The starting design is a nanobody (VHH) whose three CDR loops rest against a largely helical surface of an HxlR family transcriptional regulator from Pseudomonadota.

Target sequence: MRDLTVEPRVYGNDCDGCEGPETTDILRFQRTIRAITGKWKIEIVCTLIQGPTRFGALRRTLPGVTKHMLTEQLRDLEANGIVIRKAYPELPQRVEYELSQAGIDLLPTFRAMLEWSRKYDGLLVAR

Starting nanobody: QVQLVESVGGLVQPGDSLRLSCAASGPLLRNYVIAWFRQVPGKEREFVSHINWQKGAKYADSVEGRFTISRDSAKRTVYLQMNTLAPEDTAAYYCAAVPVLRLDYDNPDYYDSWGQGTLVTVSS

The predicted pose of the binder on its target:
């Protein structure tokens, strides 16, 4: 039976991948990709580019989305600061979603990804 | 794969009105901006107007105040109401579609899908 020595945790700027004030750009990029990928997220953004949109109208633009699924995707986008939820004092309460400034600032990046995808369409695996 | 079909245009007199329609079909149509362009033979296509699925609209300076772009409640048909027509409005009018992610909706080079065009003639 072998006794395994656990390396002590290292904190600071000298440790690749360590938790600190500045994470690596690779980790930052990975988190960004996760925040915008997944089912319905791009479709939600495409709808919100066009203007503030109520939940019911979002559902109607997304064939096959369930209420539960749309709620989860909007919460994820809101938690990542891409979408803003606004509630208005009406009866029944009116709730609208819109792109935040951070969401708007992502749009040129999405366009560049689309342009790349069009140029290299023959290389991409469907999915 | 958005497909677009314009209505028949026409011959009208100065000061008349004419309404064009564009029937759009295809998957994910809600993710497209629909626009009208026009072209005089020998000249480049000129932006006229565009509208998104939520009815946000923009106009070229040359037509603002005279033309109105709209879409029906089902949002599969886009209309261009052309009022106070003048001989300089004589052109082939094209309906076109571009994904909303393109962001530059007044540039004809970015449009993916085009109708066949319809001629509008304003007599001089």
């Amino acid at each position: 039976m072998r006794d395994l020595t656990v390396e002590p945790r290292v904190y600071g700027n000298d440790c690749d991948g360590c938790e600190g004030p500045e994470t690596t750009d690779i980790l930052r990029f990975q988190r960004t990709i996760r925040a915008i990928t997944g089912k319905w997220k791009i479709e939600i953004v495409c709808t919100l580019i066009q203007g503030p949109t109520r939940f019911g109208a979002l559902r109607r633009t997304l064939p096959g989305v369930t209420k539960h699924m749309l709620t989860e995707q909007l919460r994820d986008l809101e938690a990542n600061g891409i979408v803003i939820r606004k509630a208005y004092p009406e009866l029944p309460q009116r709730v609208e979603y819109e792109l935040s400034q951070a969401g708007i600032d992502l749009l040129p990046t999405f366009r560049a990804m689309l342009e790349w995808s069009r140029k290299y369409d023959g290389l991409l695996v469907a999915r | 794969q958005v497909q677009l079909v314009e209505s028949v245009g026409g011959l009208v007199q100065p000061g008349d009105s004419l309404r064009l329609s564009c029937a759009a079909s295809g998957p994910l149509l809600r993710n497209y901006v629909i626009a009208w362009f026009r072209q005089v033979p020998g000249k480049e296509r000129e932006f006229v107007s565009h509208i998104n699925w939520q009815k946000g609209a923009k106009y070229a300076d040359s037509v603002e105040g005279r033309f109105t772009i709209s879409r029906d409640s089902a949002k599969r048909t886009v209309y261009l109401q052309m009022n106070t027509l003048a001989p300089e409005d004589t052109a082939a009018y094209y309906c076109a579609a571009v994904p909303v992610l393109r962001l530059d909706y007044d540039n004809p080079d970015y449009y993916d899908s085009w109708g066949q065009g319809t001629l509008v003639t304003v007599s001089s």

Residues are numbered sequentially along each chain, not by an antibody convention. All structures here are predictions, and the binding outcomes are computed from them rather than measured.

CDR1 and CDR2 gather around the target's Gln50, which forms hydrogen bonds with binder residues Arg30, Asn52 and Trp53. In CDR3, Val100, Leu101 and Leu103 cover a mostly nonpolar patch that includes the target's Cys46, Ile49, Leu107 and Phe110. Two target arginines lie alongside it: Arg111 makes a salt bridge with the binder's Asp104, and Arg118 makes one with the binder's Asp112.

Round 1 makes the swap R102L in CDR3, and predicted affinity rises sharply. The original arginine lies against the target's Arg118, placing two positive charges close together. Leucine keeps the backbone hydrogen bond to the target's Arg111 and settles against Leu114 on the same helix. The backbone of the binder's Tyr110 also gains a hydrogen bond to Arg118, while the Asp104 salt bridge is lost. Relief of charge repulsion, together with the new nonpolar contact, probably outweighs that loss. This design becomes the current lead.

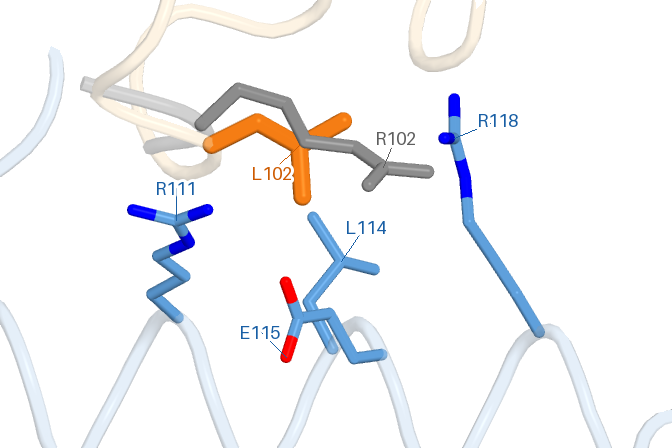
R102L is shown with the old side chain in gray, the new one in orange, and target residues Arg111, Leu114, Glu115 and Arg118 in blue. Here and below, any dashes link polar atoms that lie close in one sampled model; the text counts only contacts that most of the models share.

In round 2, R30H in CDR1 is predicted to strengthen binding. Histidine does much what arginine did, touching the target's Thr61 and hydrogen bonding through its backbone to the target's Gln50. Nearby, the binder's Gln54 loses a hydrogen bond to the target backbone at Thr47, so the contacts offer no clear reason for the gain. The swap joins R102L in the current lead.

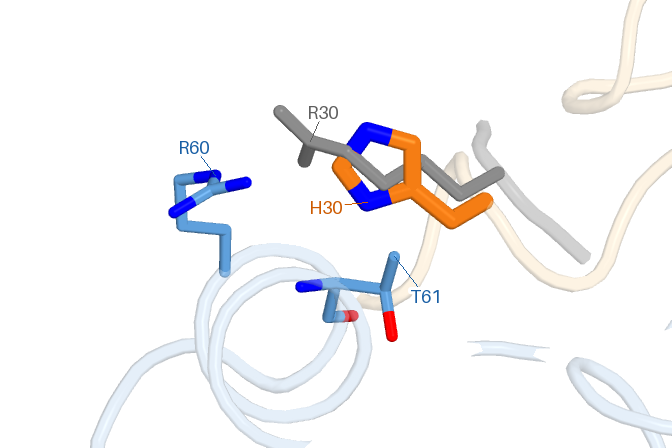
R30H is shown beside the target's Arg60 and Thr61.

Round 3 tries G56F in CDR2, which is predicted to destabilize the complex. Glycine has no lasting contact with the target, whereas phenylalanine reaches its Gln50. Other binder residues adjust: Leu28 meets the target's Pro63, Asn52 gains a hydrogen bond to the Gln50 backbone, and Asn31 leaves the target's Cys46. The loop may depend on glycine's small size or backbone freedom more than it benefits from added contact. Gly56 stays.

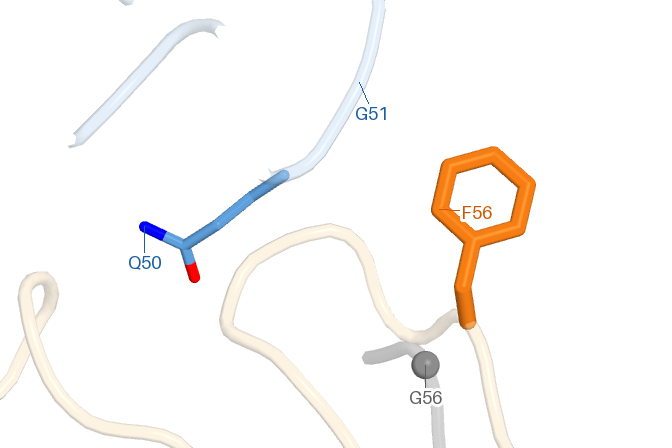
G56F is shown with the target's Gln50 and Gly51.

With L101V in round 4, the nanobody is predicted to bind more weakly. Leu101 in CDR3 spans the target's Cys46 and Phe110, which belong to separate helical stretches. The shorter valine keeps Phe110 and picks up the target's Leu114, but no longer reaches Cys46. Leucine's length seems useful for joining the two sides of this nonpolar patch, and the current lead retains it.

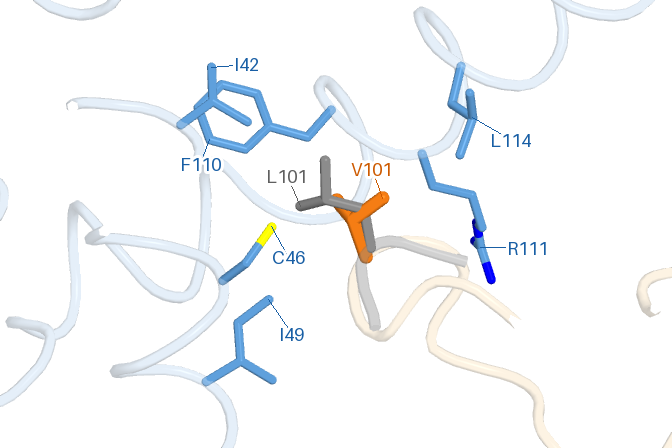
L101V appears among target residues Ile42, Cys46, Ile49, Phe110, Arg111 and Leu114.

Round 5 introduces L102Y, and predicted affinity is essentially unchanged. Tyrosine preserves leucine's backbone hydrogen bond to the target's Arg111 and its contact with Leu114. It also lies against Arg111, Glu115 and Arg118 along that helix and forms a hydrogen bond with Arg118, while the binder's Val100 slips off the target's Ile49. That two quite different uncharged residues fare alike suggests that removing the positive charge is what matters most here. Leu102 remains.

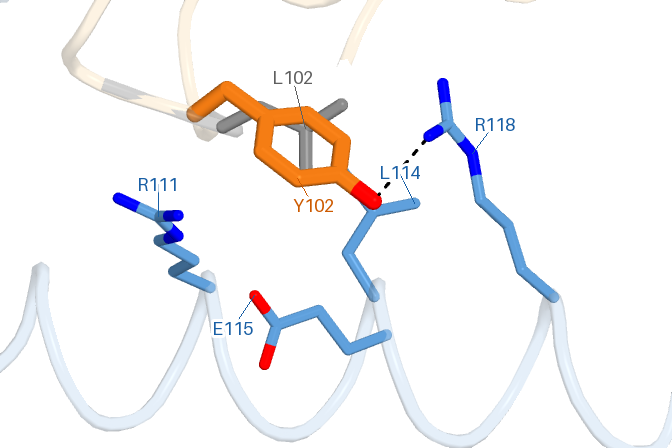
L102Y is drawn with the target's Arg111, Leu114, Glu115 and Arg118.

The CDR3 swap in round 6, L103N, is predicted to weaken binding greatly. Leucine rests against the target's Leu107 and Arg111, and asparagine exchanges both contacts for a hydrogen bond to Arg111. An arginine offers a hydrocarbon stalk as well as a charged tip, so this site is more nonpolar than it may first appear. A small amide that must shed water to bind is probably a poor replacement for leucine there, and the swap is dropped.

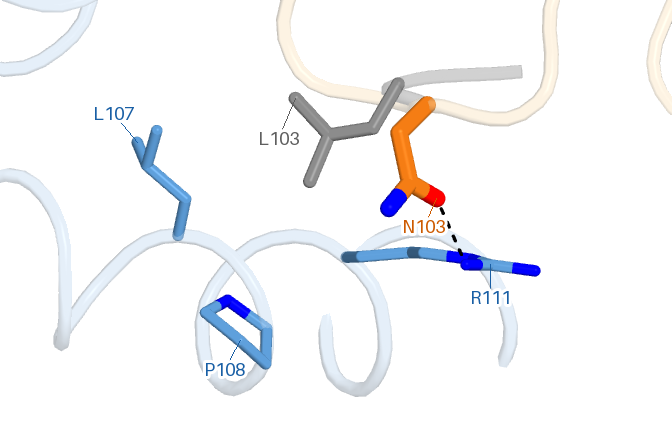
L103N is shown next to the target's Leu107, Pro108 and Arg111.

In round 7, Y110L in CDR3 leaves the design about as likely to bind, by the model. The tyrosine both touches and hydrogen bonds to the target's Arg111. Leucine gives up those interactions but keeps the backbone hydrogen bond to the target's Arg118, which needs no particular side chain. The ring's contacts therefore appear to add little on balance. The current lead keeps Tyr110.

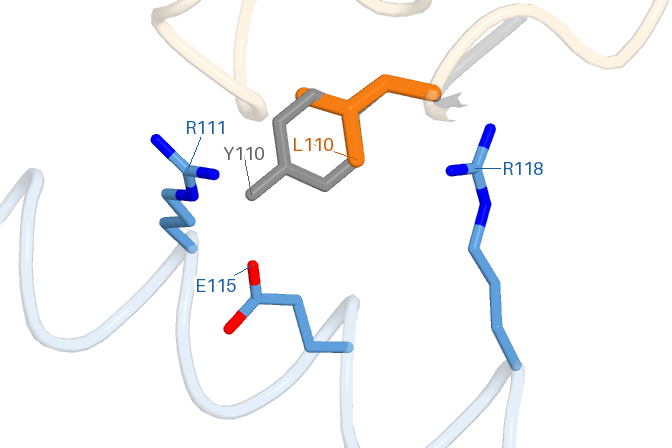
Y110L is shown with target residues Arg111, Glu115 and Arg118.

Round 8 tests L103W, with little effect on the predicted stability of the complex. Tryptophan holds leucine's contacts with the target's Leu107 and Arg111 and extends to Pro108. Among several adjustments elsewhere, the binder's Leu101 takes over from Val100 against the target's Ile49. The position evidently has room for a large hydrophobic side chain, although the added bulk brings no clear advantage. Leu103 is retained.

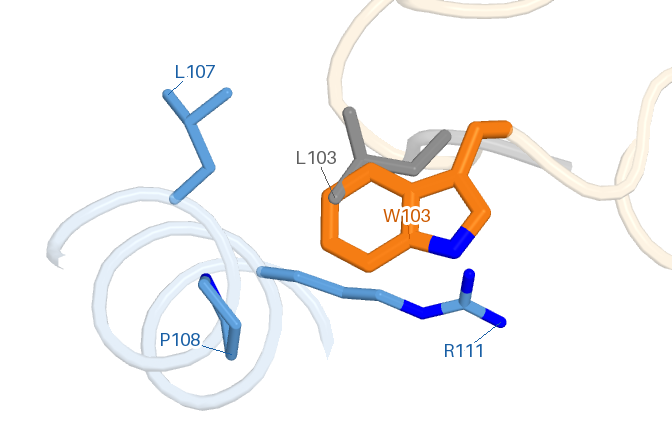
L103W is drawn beside the target's Leu107, Pro108 and Arg111.

Predicted affinity holds steady in round 9 with W53M in CDR2. Tryptophan engages the target's Gln50 through a backbone hydrogen bond. Methionine keeps that bond, and its flexible side chain also lies against the target's Thr47, Gln50 and Thr61. These partners are fairly polar, which may be why covering them yields so little. The swap is not carried forward.

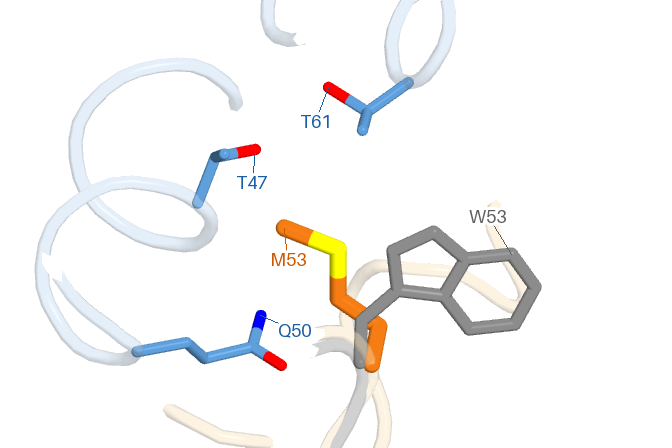
W53M appears with the target's Thr47, Gln50 and Thr61.

D112S, the CDR3 swap of round 10, is predicted neither to strengthen nor to weaken binding appreciably. Aspartate forms a salt bridge with the target's Arg118, whereas serine only grazes that residue. Charge pairs on a protein surface often gain little more than they pay in lost interactions with water, and that may be true of this one. Asp112 stays in the current lead.

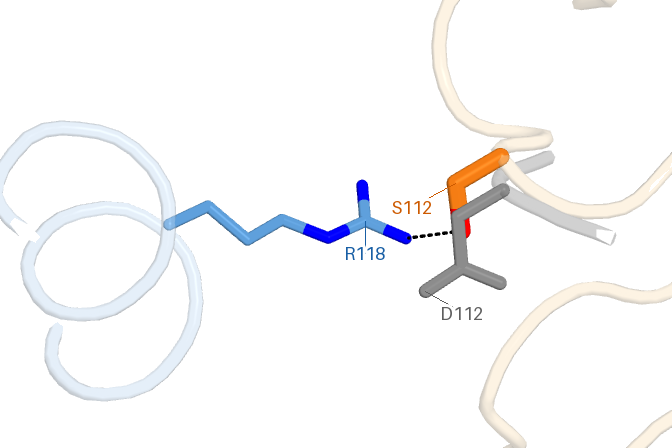
D112S is shown opposite the target's Arg118.

Round 11 brings N31L to CDR1, and the design is predicted to bind more tightly. Asparagine touches only the target's Cys46, while leucine lies against both Cys46 and Glu43, about a helical turn apart. In CDR2, Gln54 recovers its hydrogen bond to the target backbone at Thr47 and comes against the target's Gly51. A nonpolar side chain plausibly suits the cysteine and the hydrocarbon part of the glutamate better than an amide does. The current lead now carries R102L, R30H and N31L.

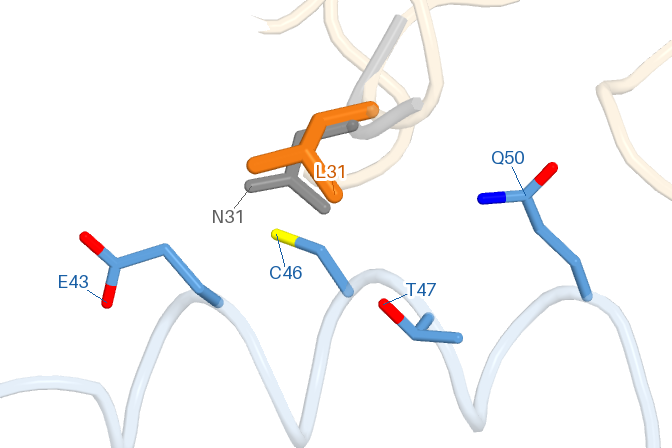
N31L is shown with target residues Glu43, Cys46, Thr47 and Gln50.

In round 12, predicted affinity falls with V100L. Valine at this CDR3 position fits against the target's Ile49 and Gln50, and leucine keeps only Gln50. The effects reach both other loops: His30 loses its backbone hydrogen bond to Gln50, and Gln54 loses its bond to the target's Thr47 and its packing against Gly51. The longer side chain may crowd the spot where the three loops converge. Val100 is kept.

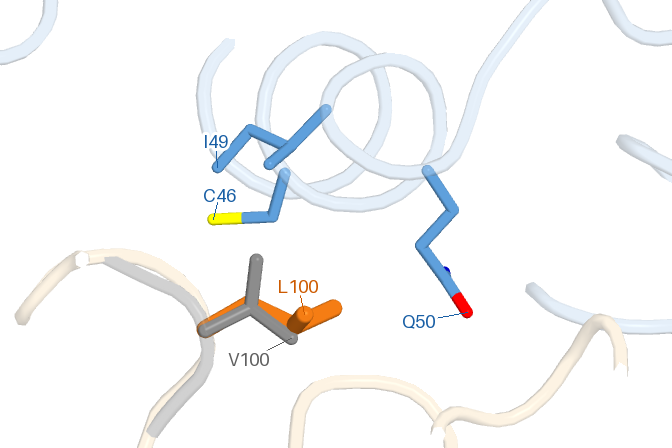
V100L is drawn with the target's Cys46, Ile49 and Gln50.

Round 13 tries L31F, which is predicted to bind about as tightly as the current lead. Phenylalanine maintains the contacts with the target's Glu43 and Cys46 and adds its Leu62. Changes elsewhere are mixed, as the binder's Tyr110 gains a hydrogen bond to the target's Glu115 while Gln54 and Leu102 in the binder give up some packing. Either hydrophobic residue seems adequate at position 31, and leucine stays.

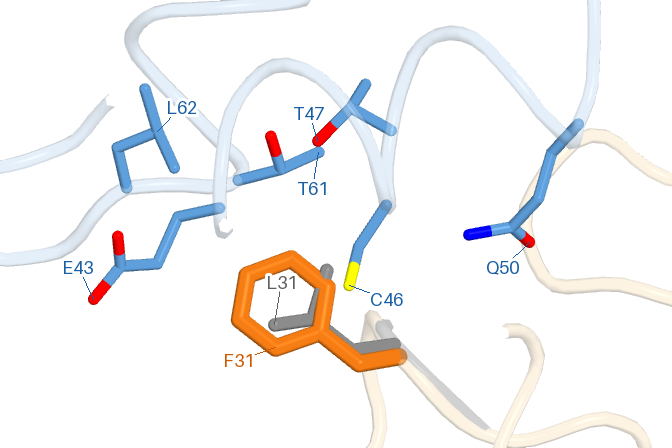
L31F appears among the target's Glu43, Cys46, Thr47, Gln50, Thr61 and Leu62.

The round 14 swap, L103R, makes the nanobody less likely to bind, by the model. In the current lead, Leu103 touches the target's Ile49, Leu107 and Arg111, and arginine retains only Leu107. The neighboring binder residue Leu102 also shifts from the target's Arg118 to Arg111. Reduced nonpolar contact is a likely cause, perhaps compounded by bringing a positive charge toward an arginine-bearing helix. The swap is set aside.

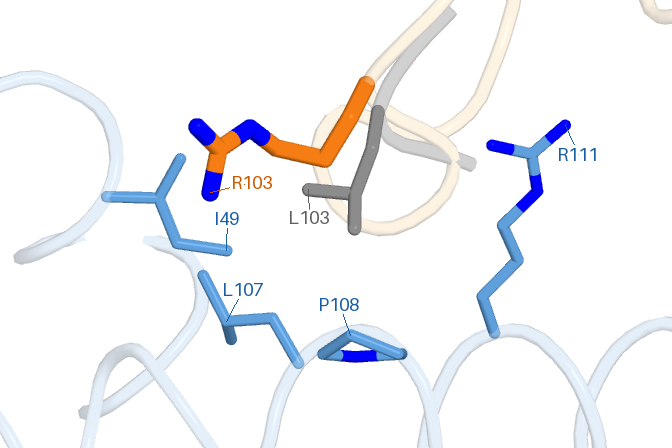
L103R is shown with the target's Ile49, Leu107, Pro108 and Arg111.

In round 15, L103Y is predicted to destabilize the complex severely. Tyrosine stays against the target's Leu107 and Arg111 but loses Ile49, and the binder's Leu102 again moves from Arg118 to Arg111. Size alone is an unlikely explanation, since tryptophan is tolerated in an earlier lead. The polar hydroxyl may be poorly accommodated, though the contacts do not explain why the penalty exceeds that of arginine. Leu103 remains in place.

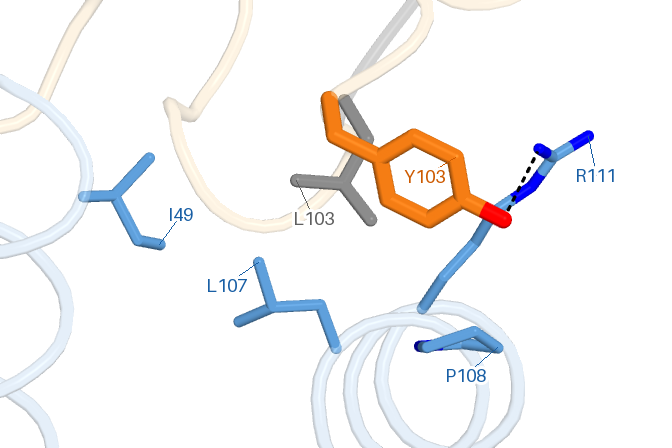
L103Y is drawn beside target residues Ile49, Leu107, Pro108 and Arg111.

Round 16 makes the CDR3 swap V98F, and predicted affinity falls steeply. Valine has no persistent contact with the target. Phenylalanine reaches the target's Leu114 and Arg118, but the binder's Leu102 loses those same partners and leans on the target's Arg111 instead. The ring appears to displace a well-placed neighbor and may distort the loop in doing so. Val98 is retained.

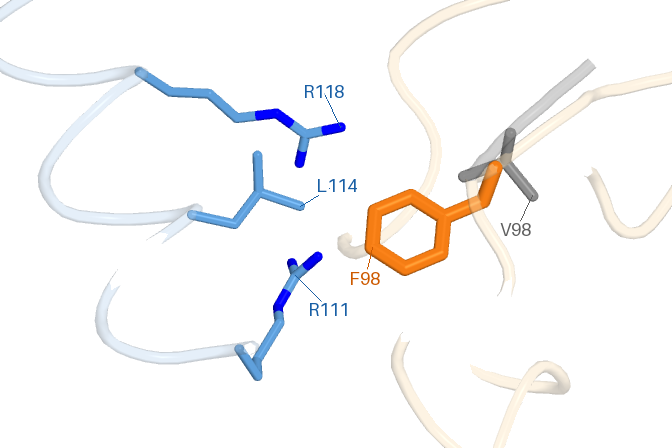
V98F is shown with the target's Arg111, Leu114 and Arg118.

The best design overall is the lead from round 11, which combines R30H, N31L and R102L. It is predicted to bind far more tightly than the starting nanobody, and its interface is modelled with confidence.

Final nanobody: QVQLVESVGGLVQPGDSLRLSCAASGPLLHLYVIAWFRQVPGKEREFVSHINWQKGAKYADSVEGRFTISRDSAKRTVYLQMNTLAPEDTAAYYCAAVPVLLLDYDNPDYYDSWGQGTLVTVSS

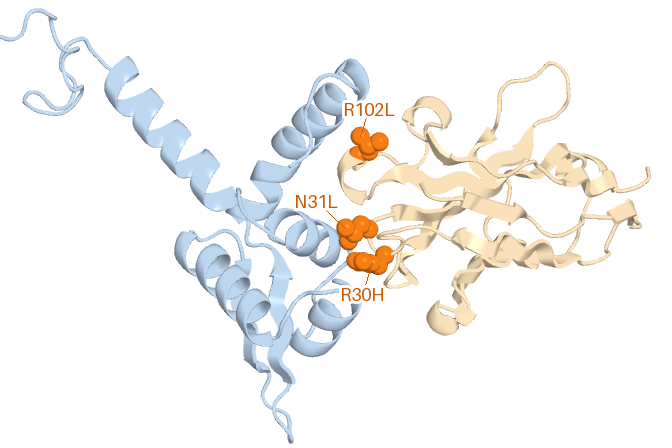
The whole final complex is shown with the target in pale blue, the binder in pale orange, and the side chains changed by R30H, N31L and R102L as orange spheres.

Against this target, the predictions favor a closely fitted hydrophobic run in CDR3. Valine at binder position 100 suits the target's Ile49 and Gln50, leucine at 101 spans its Cys46 and Phe110, and leucine at 103 covers its Ile49, Leu107 and Arg111, with tryptophan a tolerated alternative. Position 102 does best uncharged, as leucine or tyrosine, beside the target's Leu114 and Arg118. In CDR1, the predictions prefer leucine or phenylalanine at 31 against the target's Glu43 and Cys46, and histidine over arginine at 30. Hydrogen bonds from CDR1 and CDR2 around the target's Gln50 complete the modelled interface, while the binder's Trp53, Tyr110 and Asp112 each accept the one replacement tried.

The predictions disfavor a positive charge at binder position 102, asparagine, arginine or tyrosine at 103, lengthening Val100 or shortening Leu101, and phenylalanine at 56 or 98. Extra contacts alone do not reliably raise predicted affinity, which seems to depend more on matching the local chemistry without disturbing neighbors that already fit.